Researcher: How does a minibinder grip a site where exposed aromatic rings sit among charged side chains? The target is a SUKH-3 immunity protein from Streptomycetaceae.

Target sequence: MGASGWDYSVPYQEDLVGAFDALRRKVFAARDYYWGPGGDWRPEEERLPWPETEEELWEHELVQHDGTHSILDIFRIIGPDEEPDYSTMKQVTEEEALRVLGTRKLSRAHVPRFEEFDHWRWYGRCAVLHDDQGEPQEIYFWGFSGD

Starting binder, 94 residues: GRKEALEAYAAWLEEEFPIGSEQLPRVLGNFEAQIEENGAVVEENGGDLSSPEVAASARLLEQHRMAKKVLPKRQKLFARLYPETLAEIAELDQ

This is the structural model for those sequences.
């Protein structure tokens, strides 16, 4: 019973909430998520077509039960002083990065160690990754599906 | 056997569903605050999405409204499934 993770990377921008929103919309439009009602394990005549809206997606009990195994399970980015909560995502702070990984400026090379940051199911994290010159290059989003 | 499978499922339901905690009411309250804040921005500007600020608020408003609808649906589903699963386990003990 392994938890499956998900991750995404987008070009850096200062508007974290906007980047998160745009990413969620891109994931939905690309059908880059688990759509259980349409699964190939179902009899062909019972497979439902992909939903046209996120609202339609979440009307299905199978989706409500299993989630989407994607960033679509996360509905809000919270601030640095807020406690982790159900369906929220929190950016790694410089203080947290220094304490956990020994550096304030995370880069792509640190990604294999990101499991060392606090994490829970239905909770996501994100971090600005920096290039070789210490400049922000991308925003990395990750989380874990239920099971 | 079957009993162990049901017990594992019940444990999973409990872990995935914040039964009796203040977590979900707090999360929903925070979503409502965001809906009010972003809704005010959109309304004060007559819904003119040509402004980047208004467009951003409209996206956040829609997202939080959806979240406010979704999470209670999941809660209701799990609130039904959990006691049903416990009752089935109890019947196996008879």
């Amino acid at each position: 019973m392994g938890a499956s993770g998900w991750d995404y990377s987008v070009p850096y921008q200062e508007d974290l909430v906007g980047a998160f929103d745009a990413l969620r919309r891109k994931v939905f439009a690309a059908r880059d998520y688990y759509w259980g009602p349409g699964g190939d394990w179902r009899p062909e005549e019972e497979r439902l077509p992909w939903p046209e809206t996120e609202e339609e997606l979440w009307e299905h009990e199978l989706v409500q039960h299993d989630g989407t195994h994607s960033i679509l399970d996360i509905f809000r980015i919270i601030g640095p002083d807020e406690e982790p909560d159900y369906s929220t995502m929190k950016q790694v702070t410089e203080e947290e990065a220094l304490r956990v990984l020994g550096t304030r400026k995370l880069s792509r090379a640190h990604v294999p160690r990101f499991e060392e940051f606090d994490h829970w199911r239905w909770y996501g994290r994100c971090a600005v990754l920096h290039d070789d010159q210490g400049e922000p290059q991308e925003i990395y989003f990750w989380g874990f599906s239920g099971d | 056997g079957r009993k162990e499978a049901l017990e594992a499922y019940a444990a999973w339901l409990e872990e995935e569903f914040p039964i009796g905690s203040e977590q979900l009411p707090r999360v929903l309250g925070n979503f409502e605050a965001q809906i009010e804040e972003n809704g005010a921005v959109v309304e004060e500007n007559g819904g003119d999405l040509s402004s980047p600020e208004v467009a951003a608020s409209a996206r956040l408003l829609e997202q939080h409204r959806m979240a406010k609808k979704v999470l209670p649906k999941r809660q209701k589903l799990f609130a039904r499934l959990y006691p049903e699963t416990l009752a089935e386990i109890a019947e196996l003990d008879q």

Modeller: It has to cover the rings while giving nearby charges suitable partners, here using two helices. Every structure and binding effect we discuss comes from computation, not experiment. Each mutant is made from the incumbent, the best design so far, and compared with it.

Researcher: Gain, loss or no change from R to N at position 74?

Modeller: A large predicted loss. Binder R74 lies against target Q64, Y86 and W122, hydrogen bonding to Y86 and the backbone of Q64 and H65. Asparagine keeps the Q64 and Y86 bonds but loses H65 and W122, suggesting that reach matters.

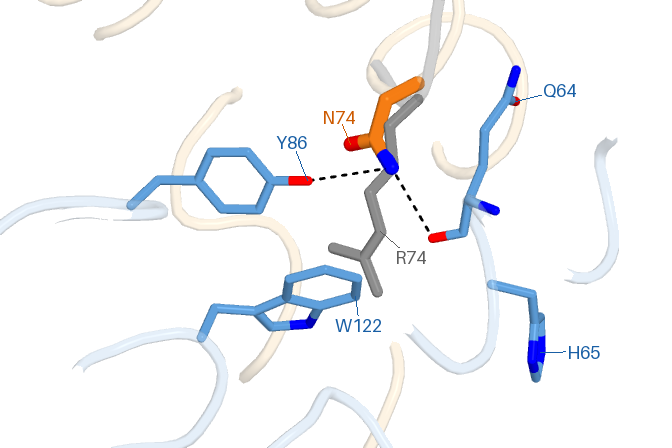
R to N at position 74 beside target Q64, H65, Y86 and W122, with the old side chain gray, the new orange and the target blue. In every panel, a dashed line is a polar contact in that particular model; the text counts only contacts that most of the models share.

Researcher: What do you expect from Q to R at position 23 with K to E at position 73?

Modeller: Likely impaired binding. On the first helix, R23 turns a hydrogen bond with target D85 into a salt bridge and meets Y86. On the second, E73 largely loses lysine's contact with target Q64. Either edit could be responsible.

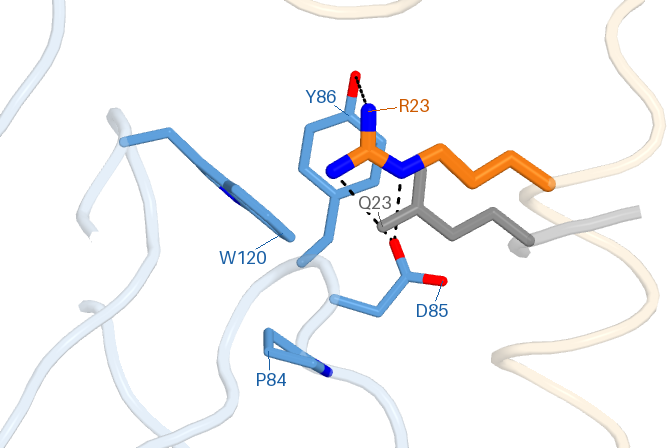
Q to R at position 23, near target D85 and Y86.

Researcher: Summarise the effect of E to Q at position 16, A to D at position 67 and R to Y at position 80.

Modeller: Greatly reduced predicted binding, with no reliable placement on the target. The edits remove E16's salt bridge to target R121 and R80's to E61, and put a charge where A67 meets target F75. Each is plausibly costly.

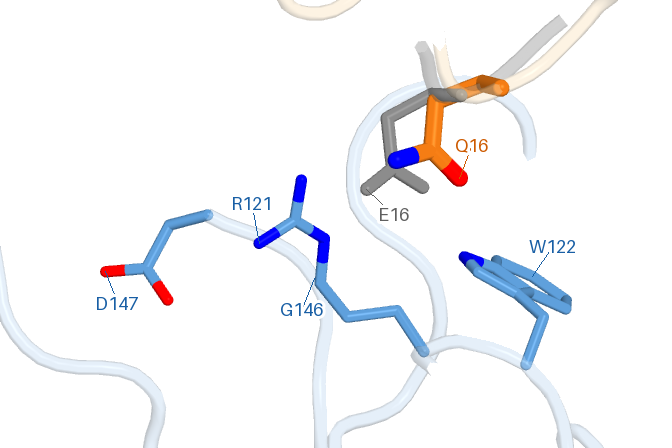
E to Q at position 16, overlaid on the earlier pose near target R121 and W122.

Researcher: Does the mutant with L to M at position 60 and A to I at position 67 bind less well?

Modeller: Yes, less well in the prediction. Methionine loses leucine's contact with target V17. Isoleucine still meets target F75, but binder Q63 loses its hydrogen bond to that residue's backbone, perhaps because the added bulk shifts the helix.

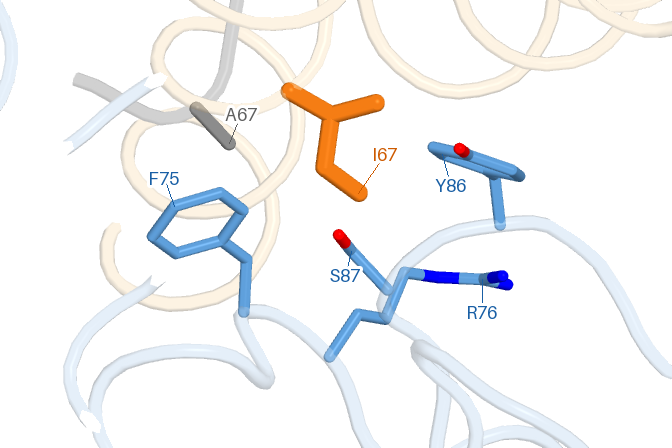
A to I at position 67, near target F75 and R76.

Researcher: Gain, loss or no change from Y to L at position 9, Q to Y at position 63 and F to Q at position 78?

Modeller: A large predicted loss, and the docking becomes uncertain. In the incumbent, Y9 and F78 both rest against target H65, with Y9 also hydrogen bonding, while Q63 bonds to the target F75 backbone. The edits' effects cannot be separated.

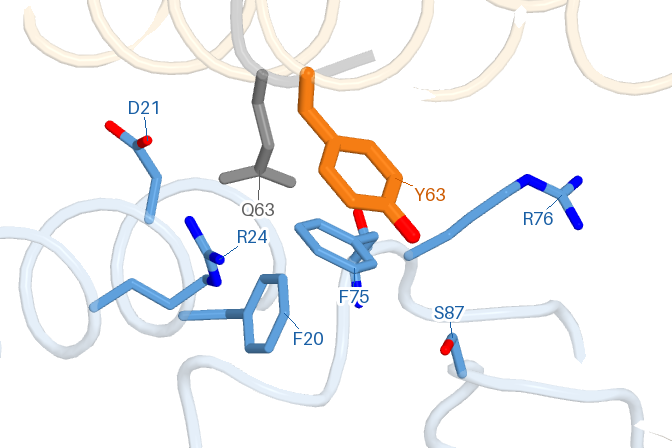
Q to Y at position 63, overlaid on the earlier pose near target R24 and F75.

Researcher: Give the expected outcome of L to F at position 77.

Modeller: Likely much impaired. Both side chains lie against target E61, Q64 and H65, while binder K73 leaves Q64 for a salt bridge with target E59. The ring may fit awkwardly, but the contacts hardly explain so large a drop.

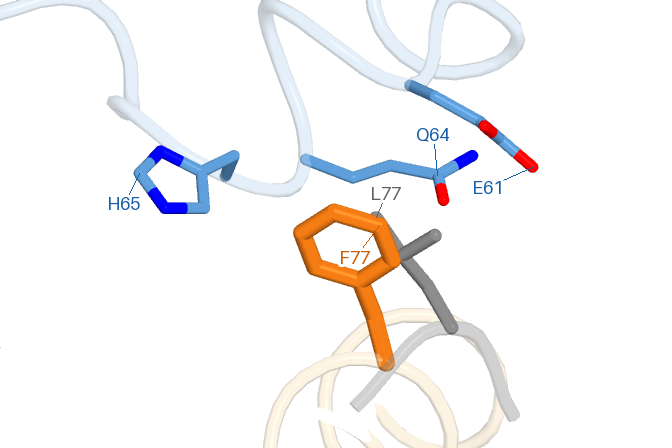
L to F at position 77, near target E61, Q64 and H65.

Researcher: Summarise the consequence of F to W at position 31 with Q to E at position 63.

Modeller: Sharply reduced binding is predicted. Tryptophan keeps target R76 but trades F75 for T88. Glutamate loses the bond to the F75 backbone and brings negative charge close to target D21. Both repulsion and poorer ring coverage may contribute.

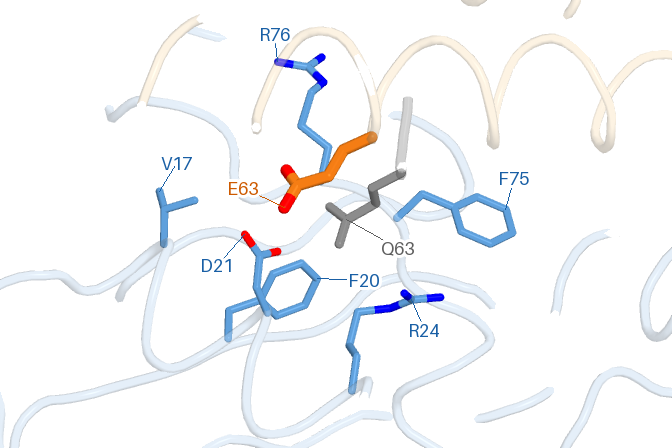
Q to E at position 63, near target D21, R24 and F75.

Researcher: Does H to F at position 64 weaken binding?

Modeller: No, it is predicted to bind better. On the second helix, histidine only grazes target F75 and R76, whereas phenylalanine settles against R76. A nonpolar ring probably suits arginine's flat face and hydrocarbon stem. Binder I19 also gains target Y86, though Q23 loses its bond to D85. This becomes the incumbent.

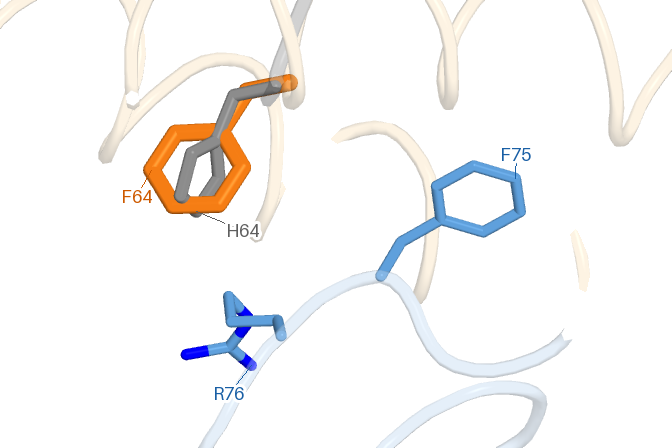
H to F at position 64, near target F75 and R76.

Researcher: Gain, loss or no change from F to Y at position 64 with L to F at position 81?

Modeller: A large predicted loss. Tyrosine adds a hydrogen bond to target R76, and F81 reaches target H65, which leucine only skims. However, binder F31 loses target F75 and Q63 loses a bond to R24. The larger side chains may disturb the fit elsewhere.

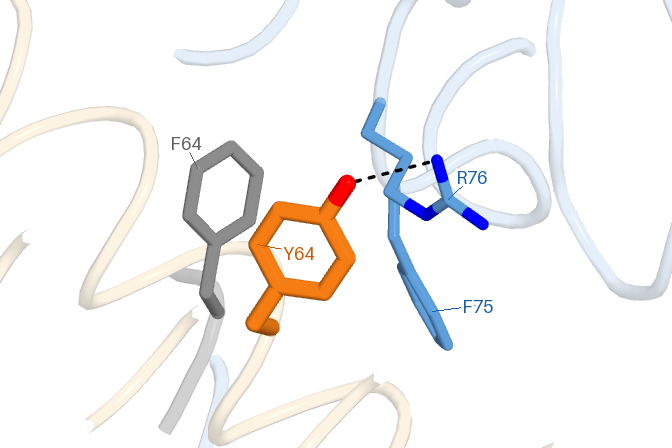
F to Y at position 64, near target F75 and R76.

Researcher: What is expected of Q to H at position 23?

Modeller: Likely much impaired binding. Histidine hydrogen bonds to target D85, which glutamine now only brushes. But the salt bridges from binder R26 to D85 and R59 to D21 disappear, as does F31's contact with target F75. The new bond seems a poor exchange.

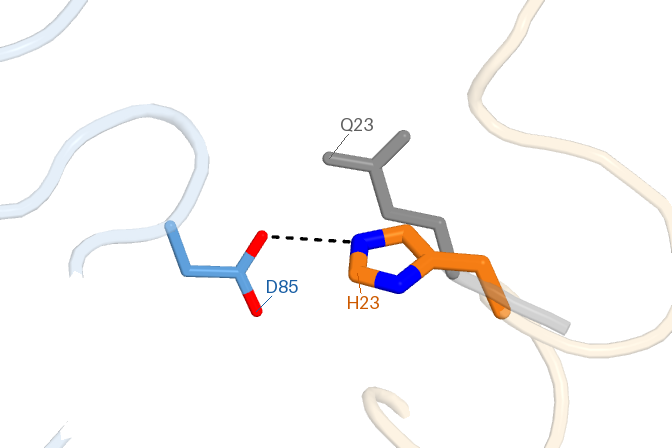
Q to H at position 23, beside target D85.

Researcher: Summarise the effect of R to Y at position 80 alone.

Modeller: Greatly reduced predicted binding, without a dependable pose. Neutral tyrosine cannot replace arginine's salt bridge to target E61, so this pairing looks important. The edit may also have been enough to undo the earlier mutant containing it.

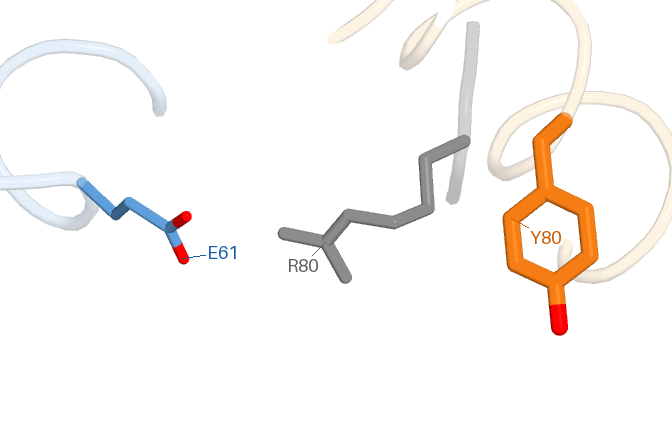
R to Y at position 80, overlaid on the earlier pose beside target E61.

Researcher: Does L to M at position 77 with F to Y at position 78 bind less well?

Modeller: Yes, far less well in the model, and no clear arrangement emerges. Both original residues touch target H65. A more flexible chain or an added hydroxyl might unsettle that patch, but there are no trustworthy new contacts to tell us.

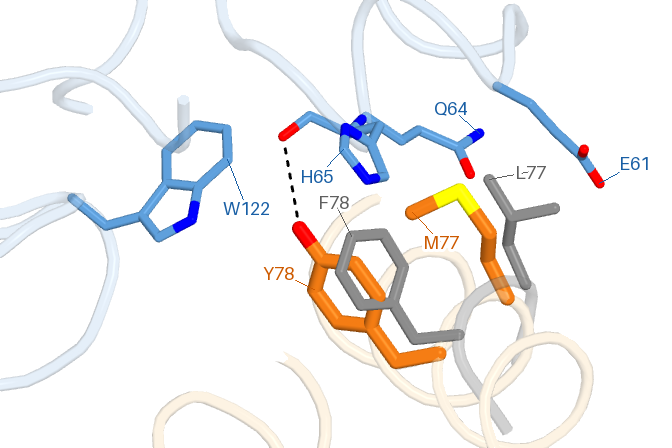
L to M at position 77 and F to Y at position 78, near target Q64 and H65.

Researcher: Gain, loss or no change from R to E at position 59 with M to K at position 66?

Modeller: A large predicted loss, with the binder's position unresolved. Glutamate reverses the charge that pairs with target D21. Lysine puts a charge where methionine covers target E54 and F75, which could be costly beside the ring despite the nearby acid.

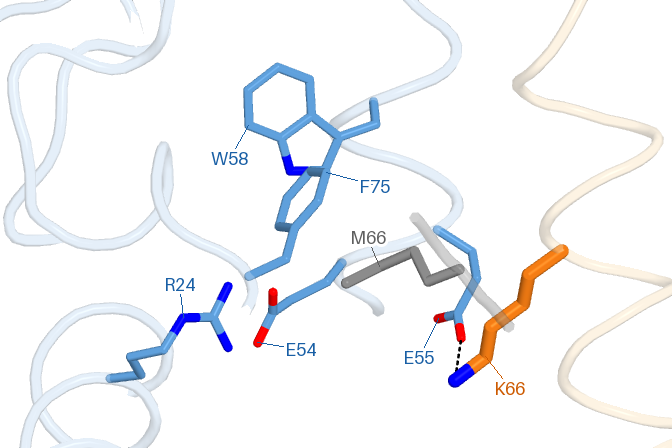
M to K at position 66, near target E54, E55, W58 and F75.

Researcher: Give the expected outcome of L to R at position 60, Q to R at position 63 and F to I at position 78.

Modeller: Likely improved. R60 leaves target V17, and both new arginines form salt bridges with D21, replacing binder R59 there. R63 keeps the bond to the target F75 backbone, despite the like charge of nearby R24. I78 gives up target H65. Charge pairing plausibly explains the gain, though no edit is isolated. All three carry forward into the new incumbent.

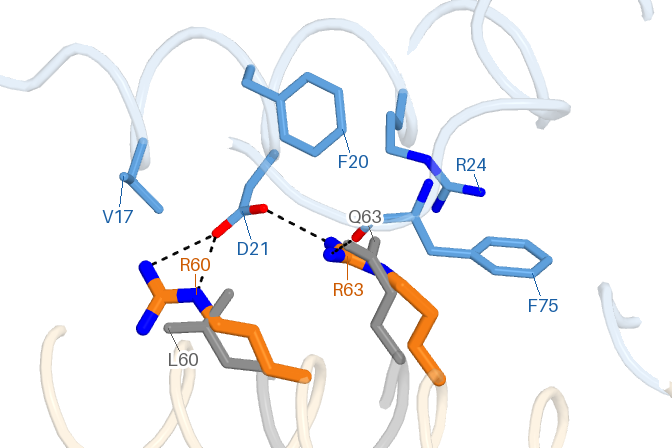
L to R at position 60 and Q to R at position 63, near target D21, R24 and F75.

Researcher: Summarise the consequence of Y to V at position 9 with F to Y at position 17.

Modeller: Strongly reduced predicted binding. Valine cannot make tyrosine's hydrogen bond to target H65 and scarcely reaches it. Binder Y17 loses phenylalanine's contact with target Y86. With F78 already gone, Y9 may matter more at H65.

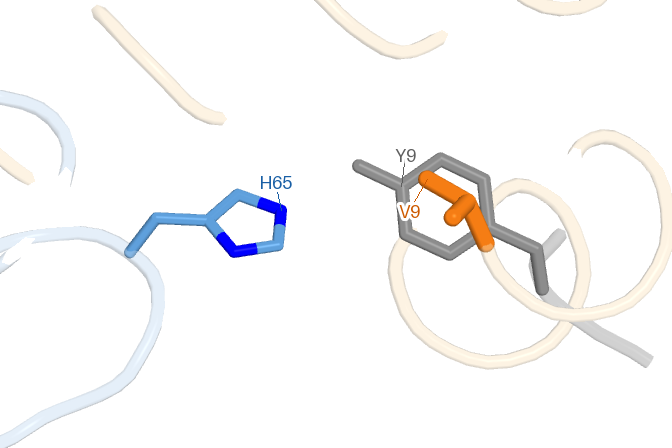
Y to V at position 9, beside target H65.

Researcher: Does F to L at position 17 with P to R at position 18 bind less well?

Modeller: No, better binding is predicted, although neither new residue holds a lasting target contact. Binder F17's contact with target Y86 goes, while I19 gains Y86, Q23 gains D85 and W12 gains D147. Replacing proline may let the first helix settle differently, but that is inference. Both edits join the incumbent.

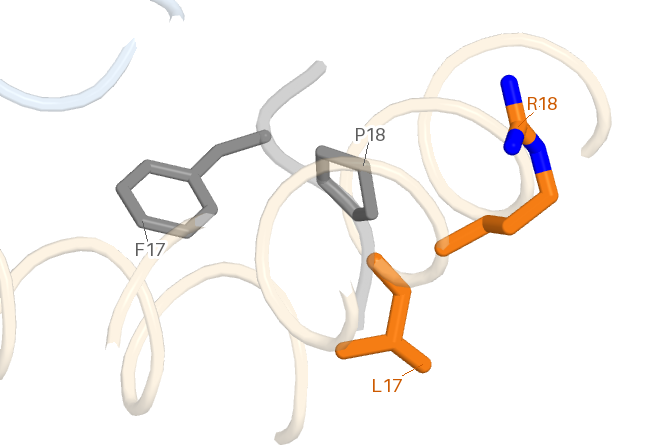
F to L at position 17 and P to R at position 18, with the old binder overlaid on the new pose and no target residue close enough to draw.

Researcher: Gain, loss or no change from Q to W at position 34, F to V at position 64 and L to H at position 81?

Modeller: A predicted loss. W34 and V64 still meet target R76, and position 81 remains marginal at H65. The contacts just gained by binder W12, I19 and Q23 disappear. Valine may cover R76 less well, though blame cannot be assigned.

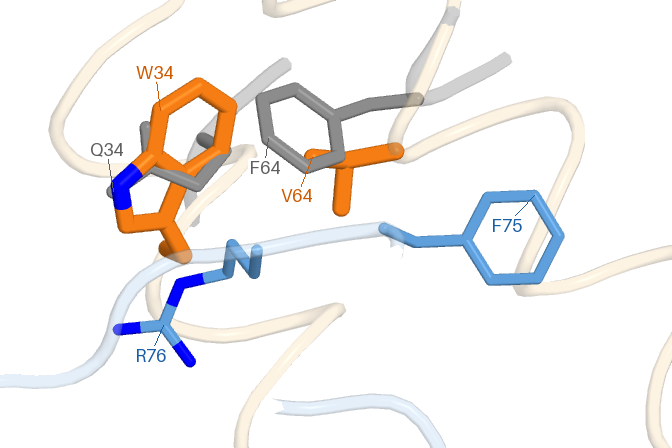
Q to W at position 34 and F to V at position 64, near target F75 and R76.

Researcher: Which design is best overall, and what does this target want?

Modeller: The incumbent, with L17, R18, R60, R63, F64 and I78. It is predicted to bind far better than the start, with a confidently modelled interface.

Final sequence: GRKEALEAYAAWLEEELRIGSEQLPRVLGNFEAQIEENGAVVEENGGDLSSPEVAASARRLERFRMAKKVLPKRQKLIARLYPETLAEIAELDQ

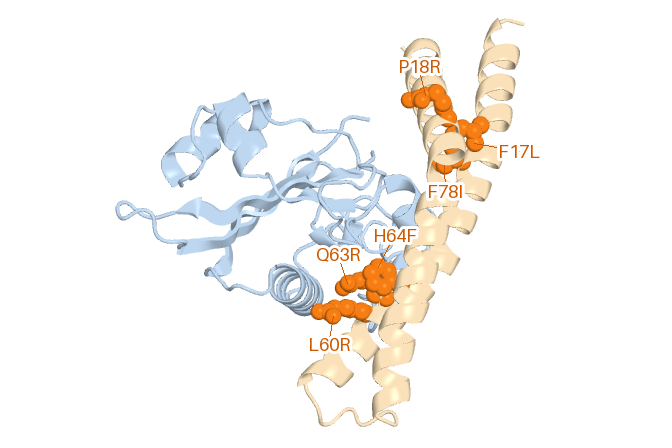
The final complex, with the target pale blue, the binder pale orange and side chains changed from the start as orange spheres.

Modeller: The predictions favor arginines at binder positions 60 and 63 facing target D21, a long R74 reaching target Q64 and W122, and R80 paired with target E61. Binder E16, R26 and K69 complement target R121, D85 and E55. They also favor phenylalanine at position 64 against target R76, with binder F31, M66 and a small A67 around F75, and Y9, W12 and L77 around H65. Support is firmest for binder positions 64, 74, 77 and 80, each changed alone, and for keeping Q23 over histidine.

They disfavor shortening R74, putting a ring at position 77 or 80 and, more tentatively, placing acids near target D21. Avoid adding a hydrogen bond or extra bulk at the expense of the contacts around it.